# Mutations in an antibody Fv designed against a DUF2007 protein

The target is a DUF2007 domain-containing protein from Methanomicrobiaceae.

Target sequence: MVIRVHEQKDLIEKVKLVFSNYTDLDIVMGELASLGFLRTGGNPDILALENTELELYIHINIDNNEKILNYEVLTFDDIKKSLE

Starting Fv, numbered sequentially along each chain: VH: QVQLTESGPGLVAPSQSLSITCTVSGFLVMFWDIHWVRQPPGKGLEWLVVIEYNDDEYYNSALKSRLSISKDNSKSQVFLKMNSLQTDDTAMYYCARGKTMLYWGQGTTLTVSS VL: DIELTQSPATLSVTPGDSVSLSCRASQSVGNHLHWYQQKSHESPRLLIKYTSVKLSGIPSRFSGSGSGTDFTLSINSVETEDFGMYFCQQSYSDVRTFGGGTKLEIK

Computed backbone of the complex, before any changes:
């Protein structure tokens, strides 16, 4: 539990660095894959990825040309709270 | 740069089988839907099949018994197979990426003739 | 499968004319109707997705409208670069389909 929290915080910081270093969606997706994220879904304007081991989601908002507009990193707890 | 490139045998005899490869670069195929679409000379577009990022496969109903799709994520390749070729399978074959097919390859021509 | 019927099959126009291309679905497809342009010897190009959403770089003279079963691609003041084939495509069903196309040609 405690080790997972530190690893989770470290992964969040690595995700932030990916989005700060790269603007191309396909490069960003490749970097996120190397961090253990897999695509789990999404609607037309959002790509959803998950790292199940460290209980993180990423939502990437994209424009009409599949370019990144912004992103959000969510914990499983964040999602759980939003459903209550 | 997102790129898709189709390659295939060019000329095939009737009753033979087709195998066409879509080789991609600039993205991971595991994250995207890949479609196959064909166009007979002077005619319209005919959607054939999709393999979605989650590995779901959906097929043109009229061609379903003759088609299969597969992918190799490590090779960045998606494969179309079609059995029992006839002359009316002569067409340009395209692969395309995305839920709404934003990115297309240049196409590869298949001619089915004796 | 959902059939898409495009009409007319051919539109012969002079540059500067305004035109409307029709796509009719055999059943409702909601807003899951997309438009592609194909010029001679080129791959198709996505112009409009989800009925009315233009891709970046698509000229303002193009617009899409409709819902359910009846859809329209409008081109205000056709330019010489617009001549070619136009296809509608639905993604409401997991089995996608294209319309038969409309050829836009110079009169």

All structures and binding effects here are computed, not measured, and may be mistaken.

## Trial 1: VL H32K and VL K54R

VL H32K with VL K54R is predicted to reduce affinity sharply compared with the starting design. Originally, VL H32 in CDR-L1 has no stable target contact, and VL K54 in CDR-L2 only grazes target N64. The variant cannot be placed reliably on the target, and such sparse contacts do not explain why. The starting design remains the current lead.

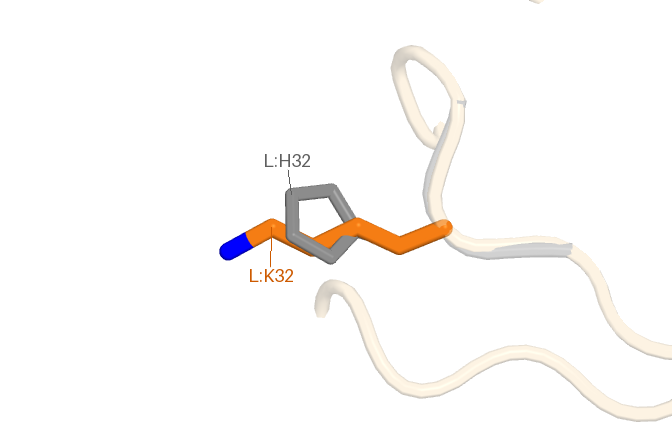
VL H32K overlaid on the earlier pose, with the old side chain gray and the new one orange; target residues, blue in other close-ups, are too distant to appear. The close-ups each come from a single predicted structure, whose polar contacts are dashed; the text counts only contacts that most of the models share.

## Trial 2: VH G26A and VH L102F

In the model, VH G26A with VH L102F appears to compromise binding. In the current lead, VH G26 in CDR-H1 brushes target D26, while VH L102 in CDR-H3 rests against the target loop residues N65 and E66. No dependable pose emerges for the variant. A rigid ring may crowd that loop, or alanine may restrict a backbone that needs glycine. Neither mutation is kept.

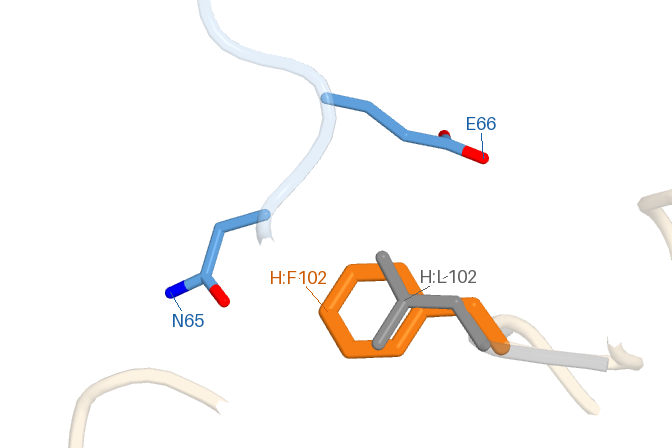
VH L102F beside target N65 and E66.

## Trial 3: VH F31Y and VL S56R

The variant with VH F31Y and VL S56R probably binds much worse than the current lead, according to the prediction. VH F31 in CDR-H1 nestles among target M29, A33, L38 and R39, with a backbone hydrogen bond to the last. VL S56 in CDR-L2 meets target N65 through packing and a backbone hydrogen bond. The variant's pose is unresolved, but a hydroxyl could be costly in the largely nonpolar patch, as could a bulky arginine beside the loop. Both are discarded.

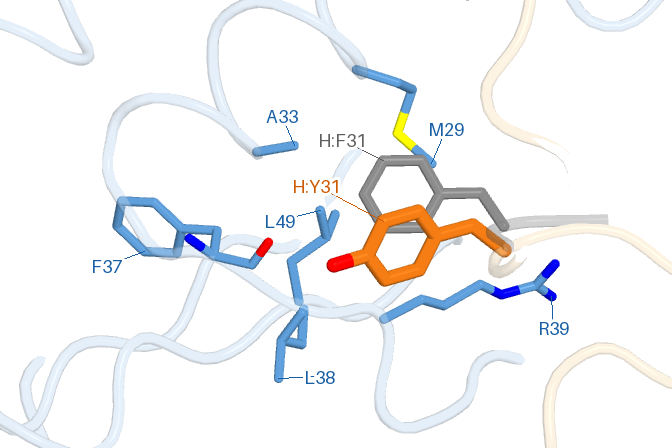
VH F31Y overlaid on the earlier pose, among target M29, A33, F37, L38, R39 and L49.

## Trial 4: VL V53N and VL S56G

Applied to the current lead, VL V53N and VL S56G are computed to favor binding. Both lighten CDR-L2 contact with the target loop. VL N53 only skims target N64, where valine packs, and VL G56 gives up serine's packing on target N65 while retaining the backbone hydrogen bond. A polar residue may suit this polar edge, and glycine may ease the backbone geometry, but their contributions cannot be separated. The double mutant becomes the current lead.

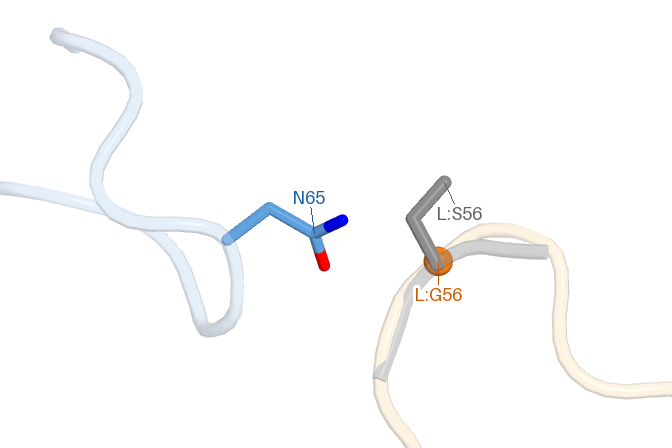
VL S56G beside target N65.

## Trial 5: VH R97K and VH Y103D

Set against the current lead, the variant with VH R97K and VH Y103D is judged far worse in predicted binding. In CDR-H3, VH R97 forms salt bridges with target D26 and E66, and VH Y103 lightly touches target N65, E66 and K67. The variant has no trustworthy pose. Lysine may fail to span both carboxylates as arginine's broad guanidinium does, and aspartate may repel target E66. The pair is dropped.

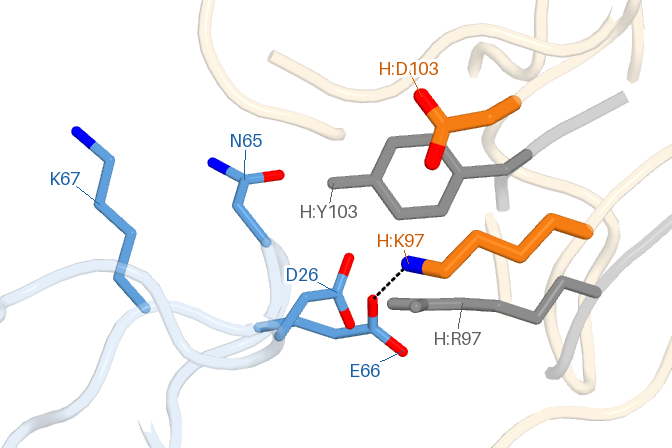
VH R97K and VH Y103D with target D26, N65, E66 and K67.

## Trial 6: VL Y50N and VL N53S

For VL Y50N with VL N53S, the modelled consequence for complex formation is a loss. VL Y50 in CDR-L2 lies against target P44, a typical aromatic and proline pairing, whereas asparagine hardly reaches it. Contact between VL position 53 and target N64 stays marginal. Framework residue VL K49 loses its hydrogen bond to the target N64 backbone, and a new one from VH Y53 to the target G41 backbone apparently does not compensate. The current lead stands.

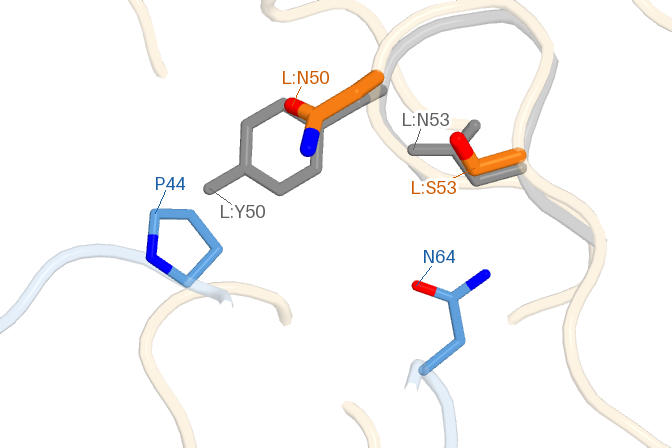
VL Y50N and VL N53S with target P44 and N64.

## Trial 7: VH F31W and VH L102P

VH F31W with VH L102P is predicted to lower affinity greatly relative to the current lead. The pose shifts. VH W31 keeps the backbone hydrogen bond to target R39 but leaves target M29, A33 and L38, lying along target R39, T40 and G41 and hydrogen bonding to the T40 backbone. VH P102 meets target D26 instead of N65 and E66, and VL L55 loses its packing on target N64. Tryptophan may be too large for the nonpolar patch, or proline may reshape CDR-H3. Neither is retained.

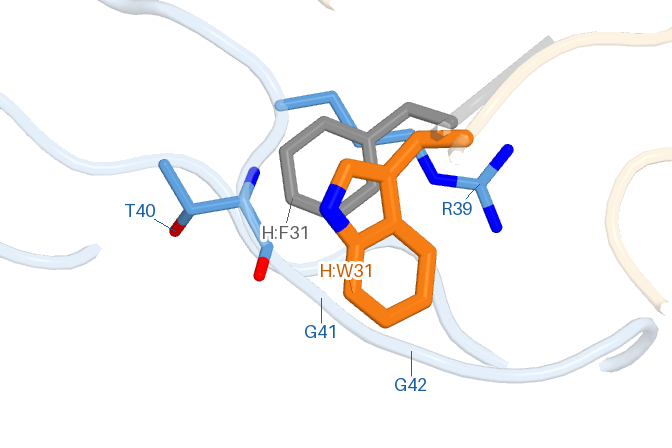
VH F31W near target R39, T40, G41 and G42, with the old binder overlaid on the new pose.

## Trial 8: VH Y103F

By the calculation, VH Y103F alone appears to compromise binding severely. Tyrosine grazes target N65, E66 and K67, while phenylalanine grazes only E66. The hydroxyl may suit this polar, charged loop, although such light contacts do not account for the size of the loss. Tyrosine stays.

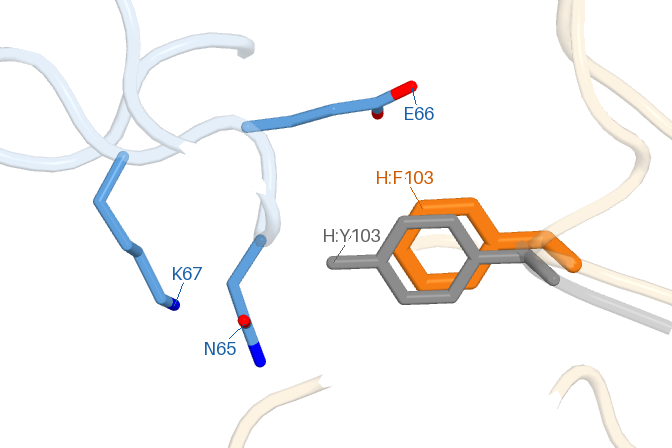
VH Y103F near target N65, E66 and K67.

## Trial 9: VH Y53W and VL S91D

With VH Y53W and VL S91D, the Fv is expected to bind better than the current lead. In that lead, VH Y53 in CDR-H2 packs against target R39 and G41, and tryptophan also covers target T40. VL position 91 in CDR-L3 makes no persistent contact with either side chain. A broader ring on the target strand is a plausible explanation, though an indirect effect of the aspartate is not excluded. Both mutations are carried forward.

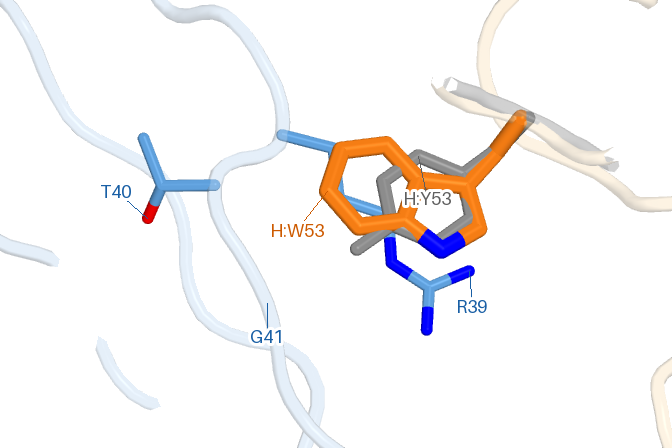
VH Y53W beside target R39, T40 and G41.

## Trial 10: VH F27N and VL G56T

Introduced into the current lead, VH F27N and VL G56T strongly disfavor modelled binding. VH F27 in CDR-H1 leans on the target helix at D26, a contact that asparagine does not sustain. VL T56 keeps the backbone hydrogen bond to target N65 and adds further hydrogen bonding to it. New packing also appears, VH L28 on target D26 and VH W32 on target L47. Losing the ring, the glycine or both seems to outweigh these additions, and the pair is rejected.

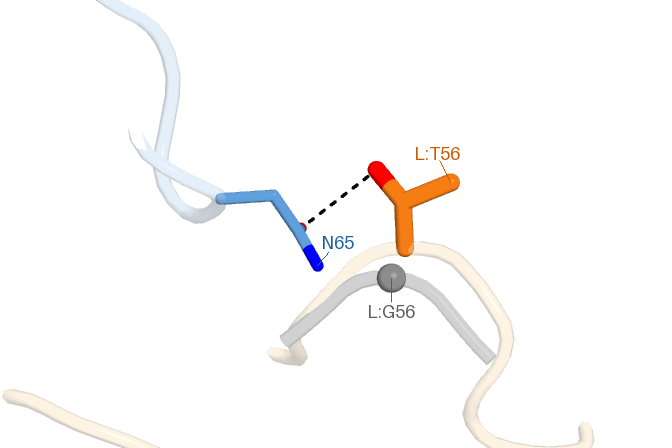
VL G56T beside target N65.

## Trial 11: VH F27R and VL G56A

The variant with VH F27R and VL G56A is rated far below the current lead in computed binding. VH R27 likewise loses hold of target D26, while VH L28 now meets target D26 and M29. VL A56 preserves the backbone hydrogen bond to target N65. The repeated loss suggests that the phenylalanine matters, but both trials also replace the glycine, so the cause remains open. Neither mutation is adopted.

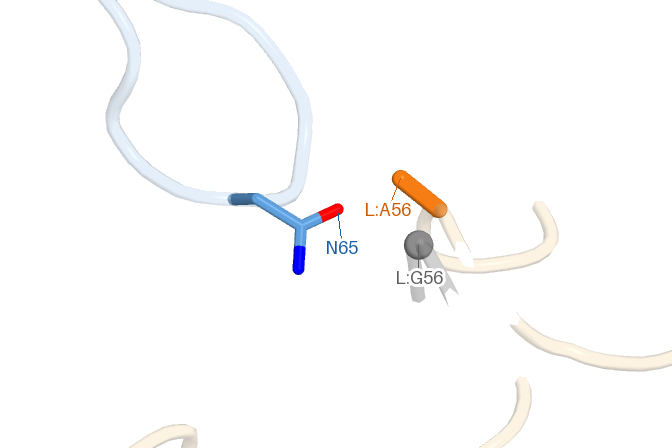
VL G56A beside target N65.

## Trial 12: VL K54R

For VL K54R alone, the predicted consequence for binding is a gain. Arginine, like lysine, only brushes target N64, so the contacts offer no explanation. The result casts suspicion on VL H32K in trial 1, although the surrounding sequence has since changed. VL K54R joins the current lead.

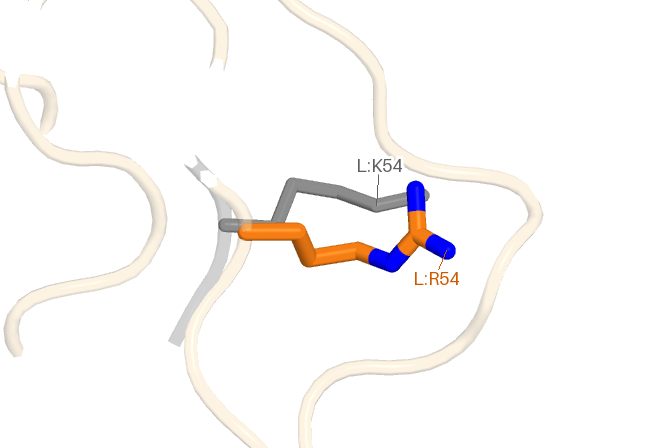
VL K54R, with no target residue near enough to be drawn.

## Trial 13: VH W53Y and VL H32K

Compared with the current lead, VH W53Y with VL H32K is predicted to weaken affinity greatly. The reversion removes the indole lying on target R39, T40 and G41, while VL H32 has no regular contact to lose. As in trial 1, a variant bearing VL K32 cannot be positioned with confidence, which suggests an indirect penalty from that lysine. Both mutations are set aside.

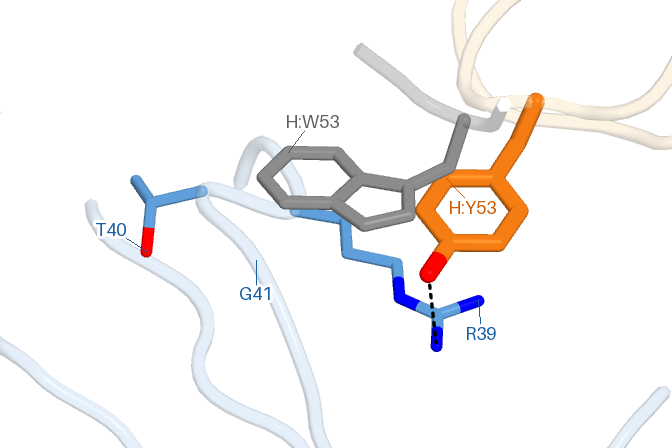
VH W53Y with target R39, T40 and G41.

## Trial 14: VH W53Y and VH Y103H

In the prediction, VH W53Y with VH Y103H appears to impair binding. VH Y53 still reaches target R39, T40 and G41, so any advantage of tryptophan is not simply a matter of which residues it touches. VH H103 trades tyrosine's light contacts along the target loop for a hydrogen bond to target E66. Either smaller ring could be responsible despite that bond, and the current lead is unchanged.

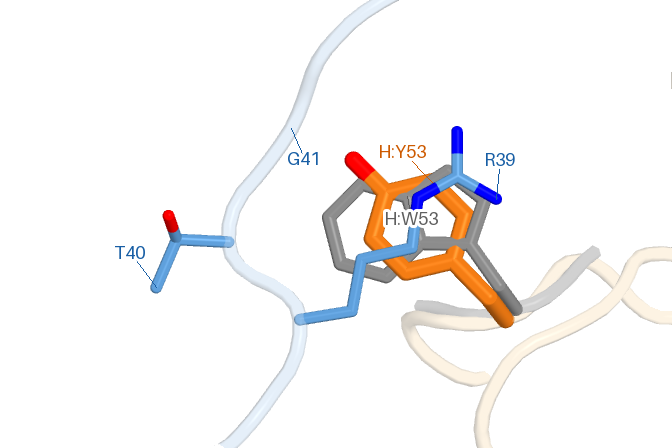
VH W53Y beside target R39, T40 and G41.

## Trial 15: VL L55V

As modelled, the VL L55V variant probably binds worse than the current lead. Leucine at this CDR-L2 position sits against target N64 and N65, which valine scarcely touches. VL R54 gains a backbone hydrogen bond to target N64, but this seems insufficient to offset the shorter reach. Leucine is retained.

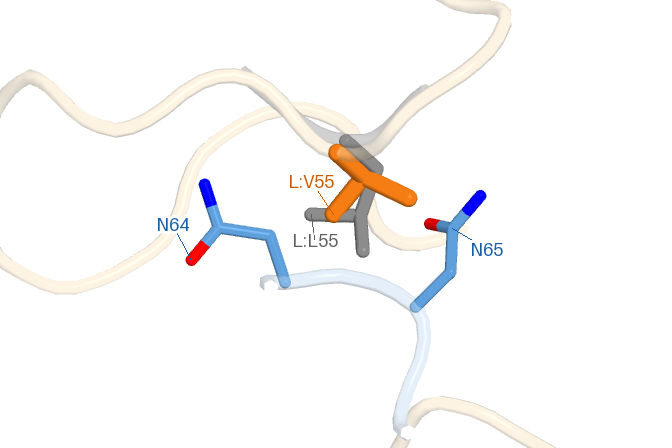
VL L55V beside target N64 and N65.

## Trial 16: VL N53F and VL L55M

Applied to the current lead, VL N53F and VL L55M are computed to disfavor binding strongly. VL F53 packs against target N64, which asparagine only grazes, while VL M55 holds target N65 but loses N64. Elsewhere, VH F31 loses its packing on target L49, and VH L102 on target N65. Added bulk in CDR-L2 may disturb how VH sits, though neither mutation is tested alone. Both are dropped.

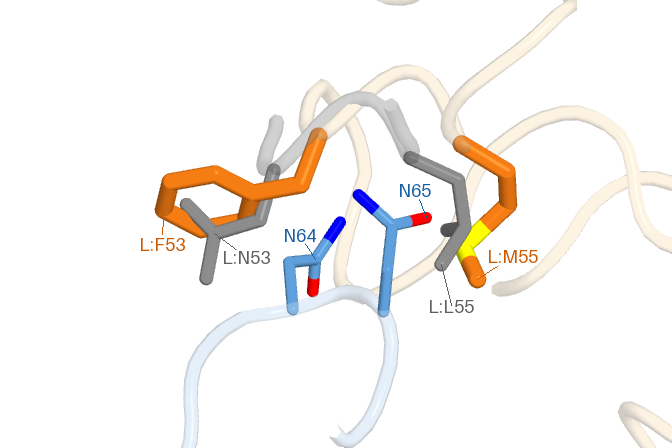
VL L55M and VL N53F with target N64 and N65.

## Trial 17: VH T100Q

Assessed against the current lead, VH T100Q is judged worse in predicted binding. Threonine in CDR-H3 lightly touches target E66, whereas glutamine finds no lasting contact. So small a change explains little, although the branched threonine may help shape the loop. The mutation is not kept.

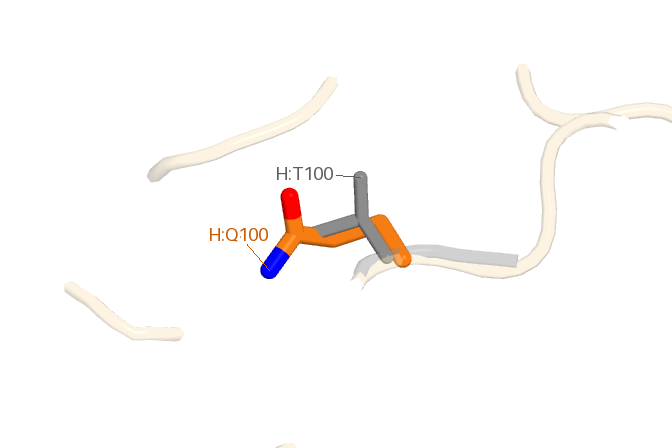
VH T100Q, with no target residue close enough to appear.

## The final design and what the target favors

The best design overall comes from trial 12 and carries VH Y53W with VL V53N, K54R, S56G and S91D. It is predicted to bind far better than the starting Fv, and its interface is modelled with confidence.

Final sequence: VH: QVQLTESGPGLVAPSQSLSITCTVSGFLVMFWDIHWVRQPPGKGLEWLVVIEWNDDEYYNSALKSRLSISKDNSKSQVFLKMNSLQTDDTAMYYCARGKTMLYWGQGTTLTVSS VL: DIELTQSPATLSVTPGDSVSLSCRASQSVGNHLHWYQQKSHESPRLLIKYTSNRLGGIPSRFSGSGSGTDFTLSINSVETEDFGMYFCQQDYSDVRTFGGGTKLEIK

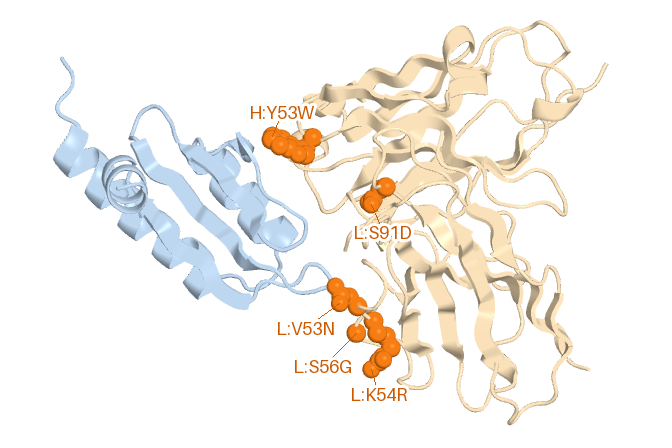
The whole final complex, with the target pale blue, the binder pale orange and side chains that differ from the start as orange spheres.

The predictions favor aromatic VH residues against the target's helix and strands. VH F31 occupies the patch formed by target M29, A33, L38, R39 and L49, and VH W53 covers target R39 to G41. VH F27 rests on target D26, while VH W32 hydrogen bonds to that residue and packs against target L25 and E66. Arginine at VH 97 bridges the acidic target D26 and E66.

Along the target loop from N64 to K67, the predictions favor leucines at VH 102 and VL 55, together with backbone-mediated hydrogen bonds involving VL K49 and VL G56. Asparagine is favored at VL 53, and tyrosine at VL 50 covers target P44. Single mutations give the clearest support, favoring VH Y103, VH T100, VL R54 and VL L55, even though the first three hardly touch the target.

Paired mutations suggest, less conclusively, avoiding larger rings at VH 31, polar replacements at VH 27, phenylalanine or proline at VH 102, lysine at VL 32 and extra bulk at VL 53 or 56. An added hydrogen bond or packing contact does not by itself signal better predicted binding.